User: The target is an integron gene cassette protein from Hyphomonas.

Target sequence: MANSIEYERNFAVFDADLPDDIVFSETGDISIPGGHALVQILASRLNAAGWQTNNPEQHEYYGWAFFVRQKQRKYWLLLQAGSSWLLICEPMGLFQKRAGFSSFLSALDRVLRATPIITKLSWHTRQDYEQGEVDRAKP

Starting minibinder: NDYFLNDREFVHVFYQGKEVLRDAENGEDYDPKDIKKLIKKQKKIIKRKKKYLEENEDNKEDKDYKKARSYAKKQKELLEELKELLEELEEEDD

Here is the predicted structure of the unmutated complex.
Amino acid sequence: MANSIEYERNFAVFDADLPDDIVFSETGDISIPGGHALVQILASRLNAAGWQTNNPEQHEYYGWAFFVRQKQRKYWLLLQAGSSWLLICEPMGLFQKRAGFSSFLSALDRVLRATPIITKLSWHTRQDYEQGEVDRAKP
Amino acid sequence: NDYFLNDREFVHVFYQGKEVLRDAENGEDYDPKDIKKLIKKQKKIIKRKKKYLEENEDNKEDKDYKKARSYAKKQKELLEELKELLEELEEEDD
């Protein structure tokens, strides 16, 4: 178990009070996934908190993703809209330690909690999220 | 414990499959047992989405129906790619 990400609560689950901006193609397939407006807000708020971000980009048909950077720390964030929203954060690069990642997750938590349209935020490990273990989530 | 029965669980499992294929393309070796476990999860999620689609076939213009159909279609394509990767890994171990 050398990969430290498995032990971190890096899956943020929350409600967000925004219109669904999903777009479907003429054949009924998802053309543009929902979450574009919120991912732009999150990137802007992280910029205001001192993190460098790129412009969020559509990630496949199911979400929006961007990078967050400060000094030697770089993270990848993936936002997925749904009945509950999911924001996944992963560290980039082999040299990032668990402690540095935990510090970023704390900063991200503060940004999310400071965002008025976000409510009912909880944090899960990947395993707990996949298995539905809500009792181990961190509010 | 039905907290993760909706579309977010399905989307996350799809993301995991895409990451596995990307890592394999970049030369990372996966244990065939781990690929088998992921395939089993993928099949279970696909089955649940197919059941939803069957139960809601009268509501094909509904956004949730369209999302489920799109996810199931893409998940099935991903599942076939994972099966091909598994077959390759098992042949190399012989």

Reply: All structures and outcomes here come from computational prediction, so real binding may differ.

User: The first trial changes the binder's glutamate 9 to methionine, phenylalanine 10 to leucine and tyrosine 71 to leucine. Is predicted binding tighter, looser or the same?

Reply: About the same. Neither design has a reliable placement on the target, so there are no contacts to compare. The starting design remains the parent, the best so far, on which each trial builds.

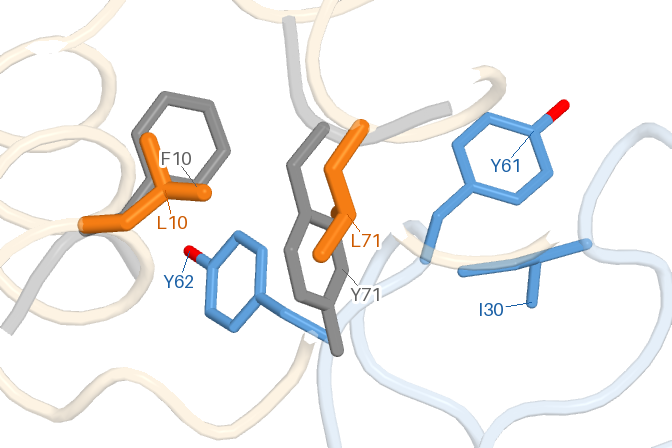
Tyrosine 71 to leucine and phenylalanine 10 to leucine near target Ile30, Tyr61 and Tyr62, with old side chains gray, new ones orange and target residues blue. Dashes in these pictures mark polar contacts in a single prediction; the description keeps to bonds found in a majority of the models.

User: What do valine 11 to lysine and lysine 66 to arginine do to predicted affinity?

Reply: They raise it, and a definite binding arrangement emerges. In the binder's first helix, Lys11 lies against target Gln80 and hydrogen bonds to the backbone of Ala81 and Ser84, which valine's side chain cannot do. In its third helix, Arg66 rests on target Phe24. Both substitutions enter the parent.

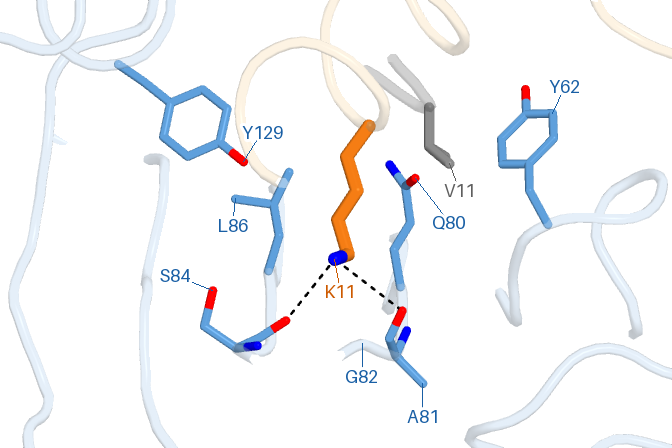
Valine 11 to lysine near target Gln80, Ala81 and Ser84.

User: What do tyrosine 15 to leucine and lysine 73 to aspartate do to the modelled strength of the complex?

Reply: They weaken it, leaving the placement uncertain. The parent's Tyr15 touches target Trp76, Leu78 and Ile88 and hydrogen bonds to Glu90, while its Lys73 forms a salt bridge with target Asp29. Leucine lacks the hydroxyl and aspartate would repel Asp29, so either could be responsible.

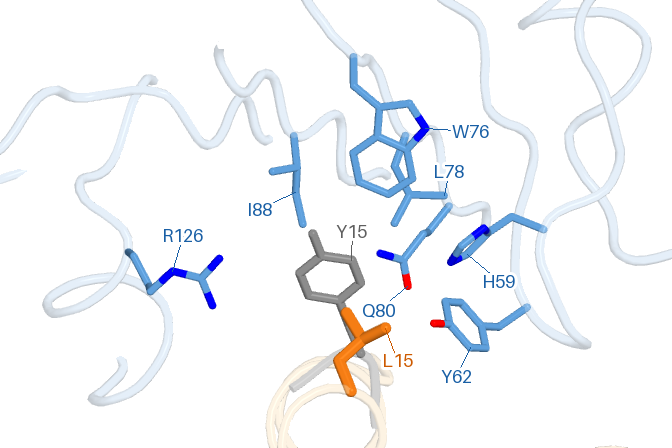
Tyrosine 15 to leucine near target Trp76, Leu78 and Ile88.

User: Give a predicted verdict on lysine 41 to threonine, arginine 66 to glutamine and arginine 69 to glutamate.

Reply: Much looser, with no dependable placement. In the parent, Lys41 on the second helix pairs with target Glu130, Arg66 meets target Phe24, and Arg69 grazes target Thr27 and Gly28. Removing their positive charges probably suits this acidic surface poorly, so the parent stays.

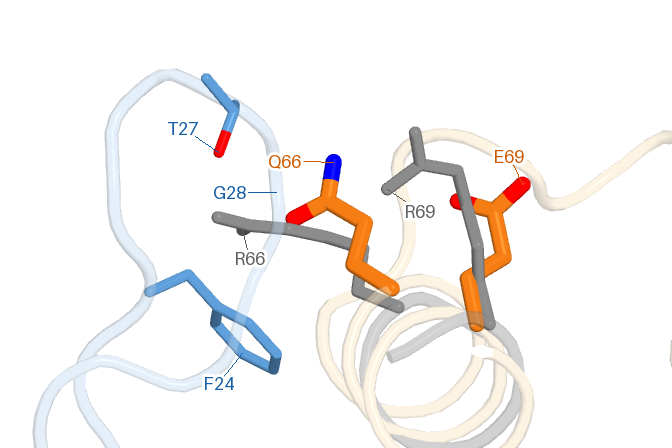
Arginine 66 to glutamine and arginine 69 to glutamate, overlaid on the parent's pose near target Phe24, Thr27 and Gly28.

User: How does predicted affinity respond to arginine 8 to tyrosine, histidine 12 to phenylalanine and arginine 66 to lysine?

Reply: It holds steady, so the parent is unchanged. Tyr8 keeps arginine's contact with target Tyr129 and adds Glu130, Phe12 has the same target neighbours as histidine, and Lys66 still meets target Phe24. Since lysine is tolerated here, Lys11 may account for more of the earlier gain.

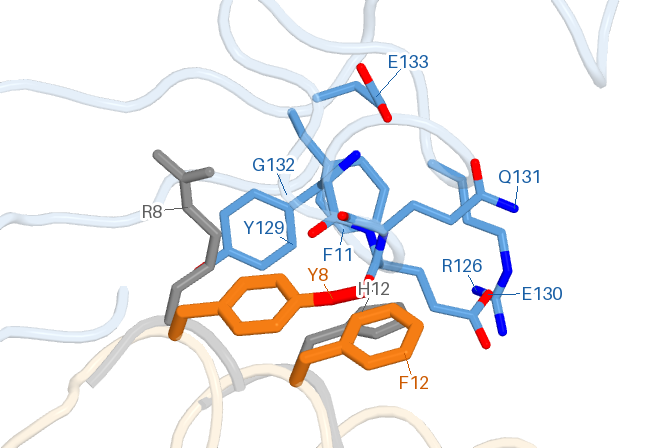
Histidine 12 to phenylalanine and arginine 8 to tyrosine near target Phe11, Arg126, Tyr129 and Glu130.

User: What do lysine 63 to threonine and lysine 74 to leucine do to the modelled complex?

Reply: They weaken it, and the arrangement becomes doubtful. The parent's Lys63 hydrogen bonds to the backbone of target Asp20, and its Lys74 leans on target Tyr61. The shorter replacements may not reach as well, but their effects cannot be separated.

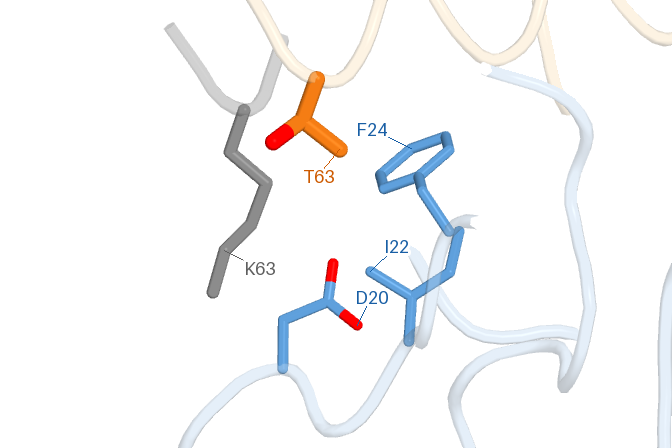
Lysine 63 to threonine near target Asp20, Ile22 and Phe24.

User: Tyrosine 15 to arginine with tyrosine 71 to phenylalanine: tighter, looser or the same in the prediction?

Reply: Looser, without a trustworthy placement. Arginine would put a charge into the largely hydrophobic target patch that holds binder Tyr15. Binder Tyr71, against target Ile30 and Tyr61, loses only its hydroxyl. Position 15 seems the likelier cause, though that is an inference.

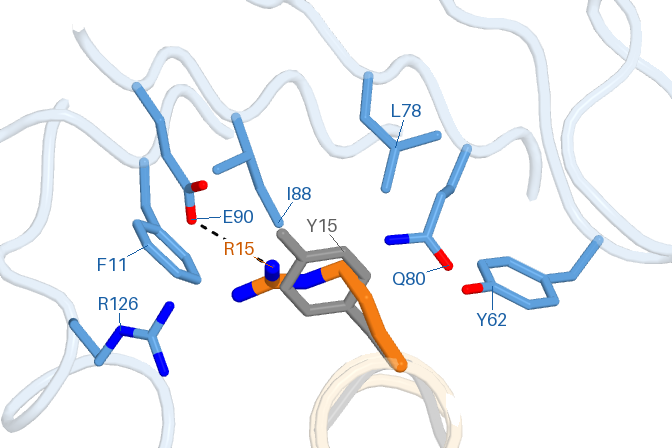
Tyrosine 15 to arginine near target Leu78, Ile88 and Glu90.

User: What do arginine 8 to tyrosine and lysine 18 to isoleucine do to expected affinity?

Reply: They lower it sharply, and no clear arrangement survives. The parent's Arg8 meets target Tyr129, while its Lys18 lies along target Glu60 and Tyr62, forming a salt bridge with the glutamate. Tyr8 is tolerated in an earlier combination, so suspicion falls on the short, branched Ile18.

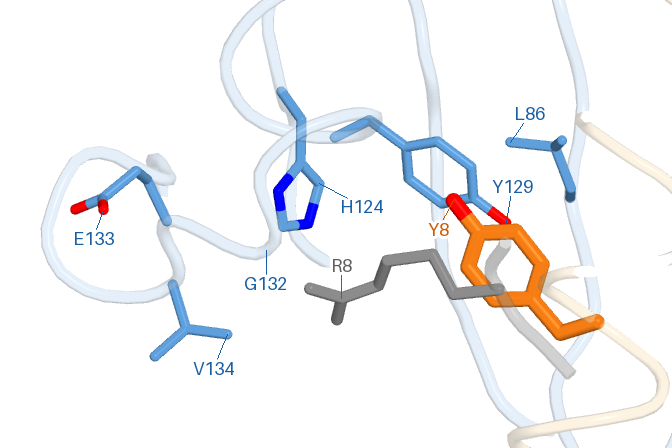
Arginine 8 to tyrosine, overlaid on the parent's pose near target Tyr129 and Gly132.

User: How does the complex's predicted strength change with lysine 11 to glutamate and serine 70 to histidine?

Reply: It falls, and the placement is unresolved. Glutamate cannot donate the hydrogen bonds that binder Lys11 makes to the target backbone. Binder Ser70 fits against target Asp29 and Ile30, bonding to the latter's backbone, where histidine may be too bulky.

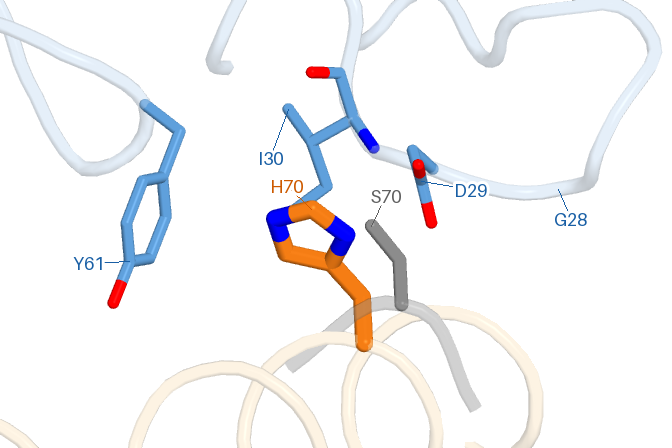
Serine 70 to histidine near target Gly28, Asp29 and Ile30.

User: What is the predicted verdict on aspartate 7 to serine and glutamate 19 to leucine?

Reply: Looser, with an uncertain placement. The parent's Asp7 only brushes target Gly82 and Ser83. Its Glu19 forms a salt bridge with target Arg126, despite sitting near the like charge of Glu90. Losing that bridge may cost more than relieving the repulsion gains.

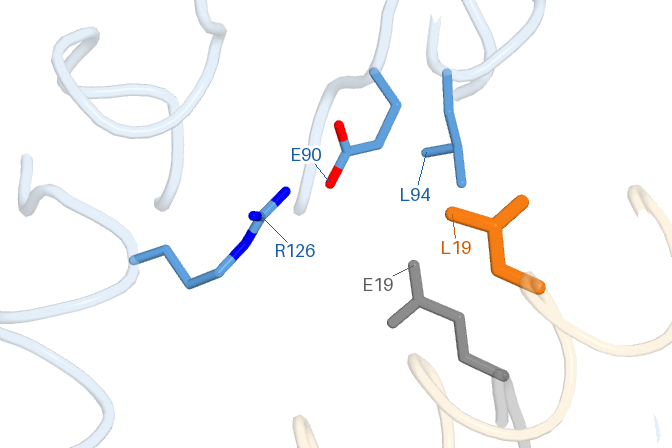
Glutamate 19 to leucine near target Glu90, Leu94 and Arg126.

User: What do arginine 66 to asparagine and tyrosine 71 to histidine do to predicted affinity?

Reply: They lower it, leaving no convincing arrangement. The parent's Arg66 covers target Phe24, and its Tyr71 meets target Ile30 and Tyr61. Both replacements are smaller and may cover these hydrophobic side chains less well.

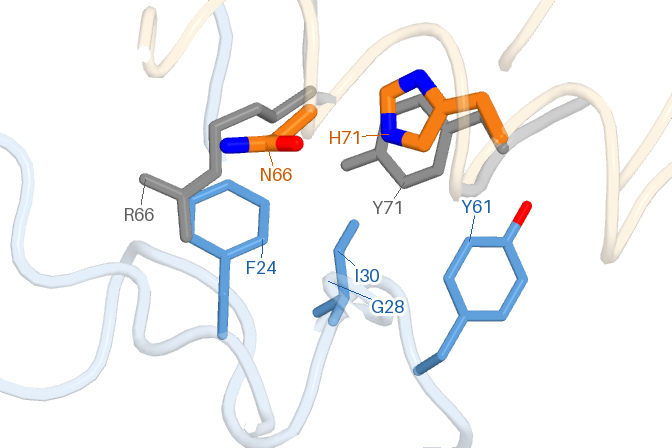
Tyrosine 71 to histidine and arginine 66 to asparagine near target Phe24, Ile30 and Tyr61.

User: What do histidine 12 to phenylalanine, lysine 18 to tyrosine and valine 20 to phenylalanine do to the modelled complex?

Reply: They strengthen it greatly, and all enter the parent. Phe12 keeps histidine's place among target Phe11, Arg126, Tyr129 and Glu130, with a more hydrophobic ring. Tyr18 gives up the salt bridge but stays against target Glu60 and Tyr62, suggesting that reach matters more than charge there. Position 20 has no lasting target contact before or after. Elsewhere, binder Arg8 gains a hydrogen bond to target Glu130's backbone, and binder Tyr15 trades target Leu78 for Phe11. Phe12 appears earlier without a gain, so it cannot take the credit alone.

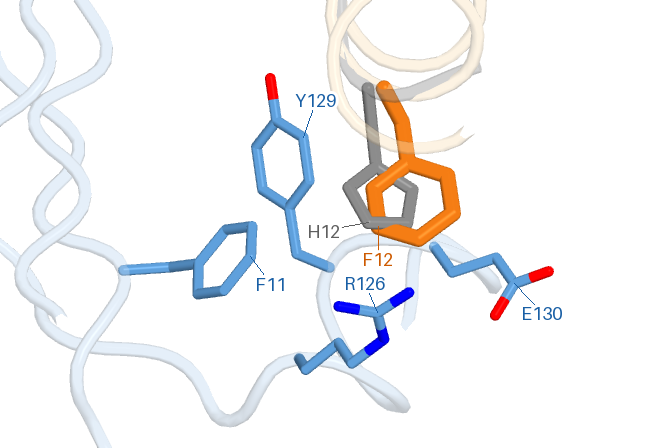
Histidine 12 to phenylalanine near target Phe11, Arg126, Tyr129 and Glu130.

User: Give a predicted verdict on aspartate 7 to alanine, arginine 8 to glutamate and tyrosine 71 to asparagine.

Reply: Much looser, with no reliable placement. The parent's Asp7 contributes only glancing contact, but its Arg8 bonds to the backbone of target Tyr129 and Glu130, and its Tyr71 meets target Ile30, Tyr61 and Tyr62. An acid near Glu130 and a missing ring are both plausible causes.

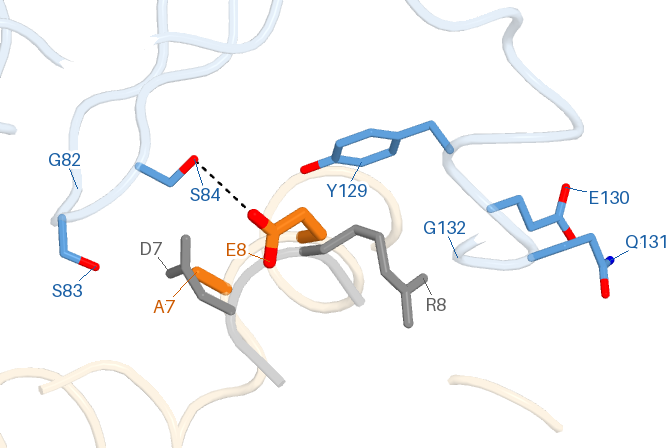
Arginine 8 to glutamate and aspartate 7 to alanine near target Gly82, Ser83, Tyr129 and Glu130.

User: What do phenylalanine 14 to methionine and glutamate 87 to lysine do to expected affinity?

Reply: They raise it, and both are carried forward. Phe14 touches target Tyr61 and Tyr62, whereas Met14 keeps only Tyr62. Position 87 stays off the interface. The contacts do not explain this gain.

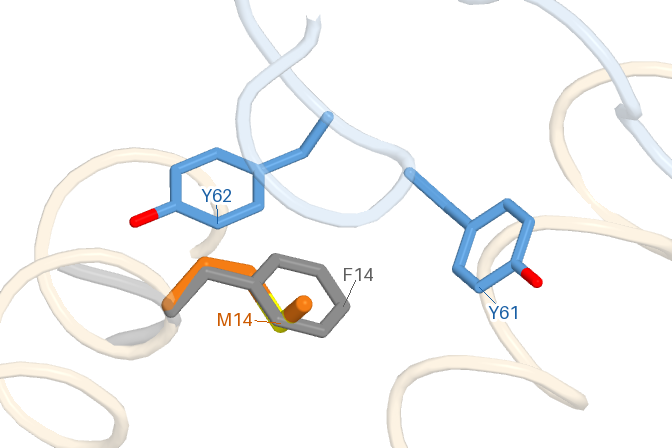
Phenylalanine 14 to methionine near target Tyr61 and Tyr62.

User: What do phenylalanine 4 to proline and tyrosine 18 to phenylalanine do to the complex's predicted strength?

Reply: Nothing notable, so the parent stays. Pro4 loses phenylalanine's contact with target Ser84, while Phe18 keeps target Glu60 and Tyr62 and adds Tyr61. The hydroxyl at binder position 18 appears dispensable.

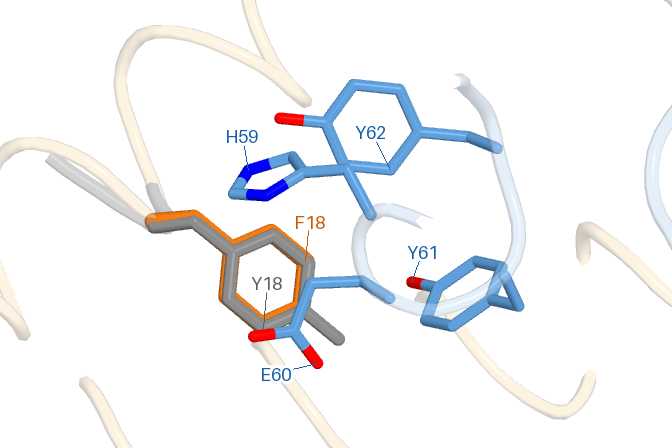
Tyrosine 18 to phenylalanine near target Glu60, Tyr61 and Tyr62.

User: With lysine 63 to leucine and glutamate 92 to alanine, is predicted binding tighter, looser or the same?

Reply: Tighter, and both join the parent. Lys63 touches target Ile22, whereas Leu63 settles against target Asp20 and Phe24. Binder Ser70 also gains a hydrogen bond to target Gly28's backbone. Position 92 makes no lasting target contact, so leucine, longer and more hydrophobic than the earlier threonine, is the likelier contributor.

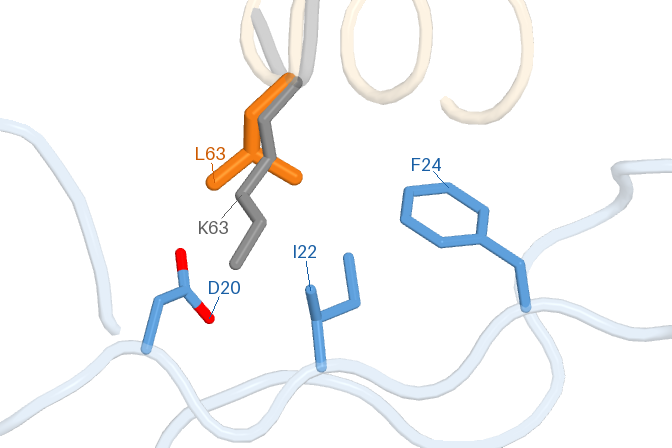
Lysine 63 to leucine near target Asp20, Ile22 and Phe24.

User: What do tyrosine 15 to tryptophan and lysine 37 to arginine do to predicted affinity?

Reply: Nothing meaningful, so neither is kept. Trp15 retains tyrosine's contacts, including the hydrogen bond to target Glu90, and adds Leu78 and Arg126. Arg37 forms a new salt bridge with target Glu130. However, binder Glu19 and Arg22 lose their salt bridges and binder Ser70 loses its bond to target Gly28, which may offset the gains.

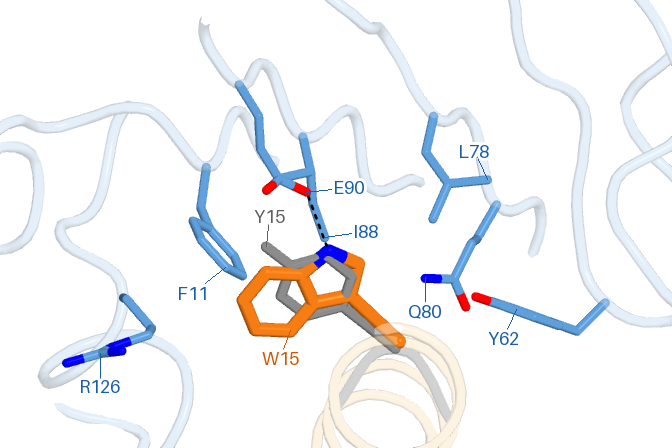
Tyrosine 15 to tryptophan near target Phe11, Leu78, Ile88, Glu90 and Arg126.

User: Which design is best overall?

Reply: The current parent, predicted to bind far better than the start and with a confidently modelled interface. It carries the substitutions to Lys11, Phe12, Met14, Tyr18, Phe20, Leu63, Lys87 and Ala92.

Final sequence: NDYFLNDREFKFVMYQGYEFLRDAENGEDYDPKDIKKLIKKQKKIIKRKKKYLEENEDNKEDLDYRKARSYAKKQKELLEELKELLKELEEADD

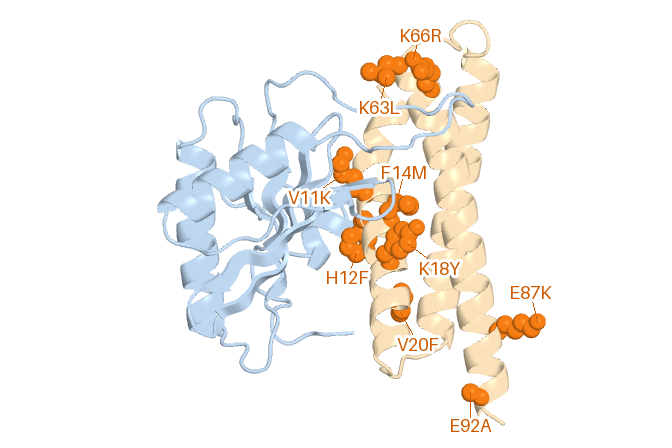
The final complex, with the target pale blue, the binder pale orange and side chains that differ from the start as orange spheres.

User: What does this target want from a binder?

Reply: The predictions favor an interface carried by the first and third helices, though grouped substitutions make individual preferences tentative.

On the binder's first helix, they favor Lys11 bonding to the target backbone at Ala81 and Ser84, and arginine or perhaps tyrosine at position 8 beside target Tyr129. Aromatic rings suit position 12 near target Phe11, position 18 against target Tyr62, and position 15, where the side chain should also donate a hydrogen bond to target Glu90. Met14 adds contact with target Tyr62.

On the third helix, they favor Leu63 and a long basic residue at 66 against target Phe24, a small Ser70 bonding to the backbone of the target's loop, and Tyr71 and Lys74 against target Ile30 and Tyr61, respectively. Salt bridges surround these contacts: binder Glu19, Arg22, Lys41, Lys67 and Lys73 pair with target Arg126, Glu90, Glu130, Asp20 and Asp29, in that order.

The predictions argue against acids at binder positions 8, 11, 69 and 73, leucine or arginine at 15, isoleucine at 18, losing the acid at 19, bulk at 70, and smaller polar residues at 63, 66 and 71.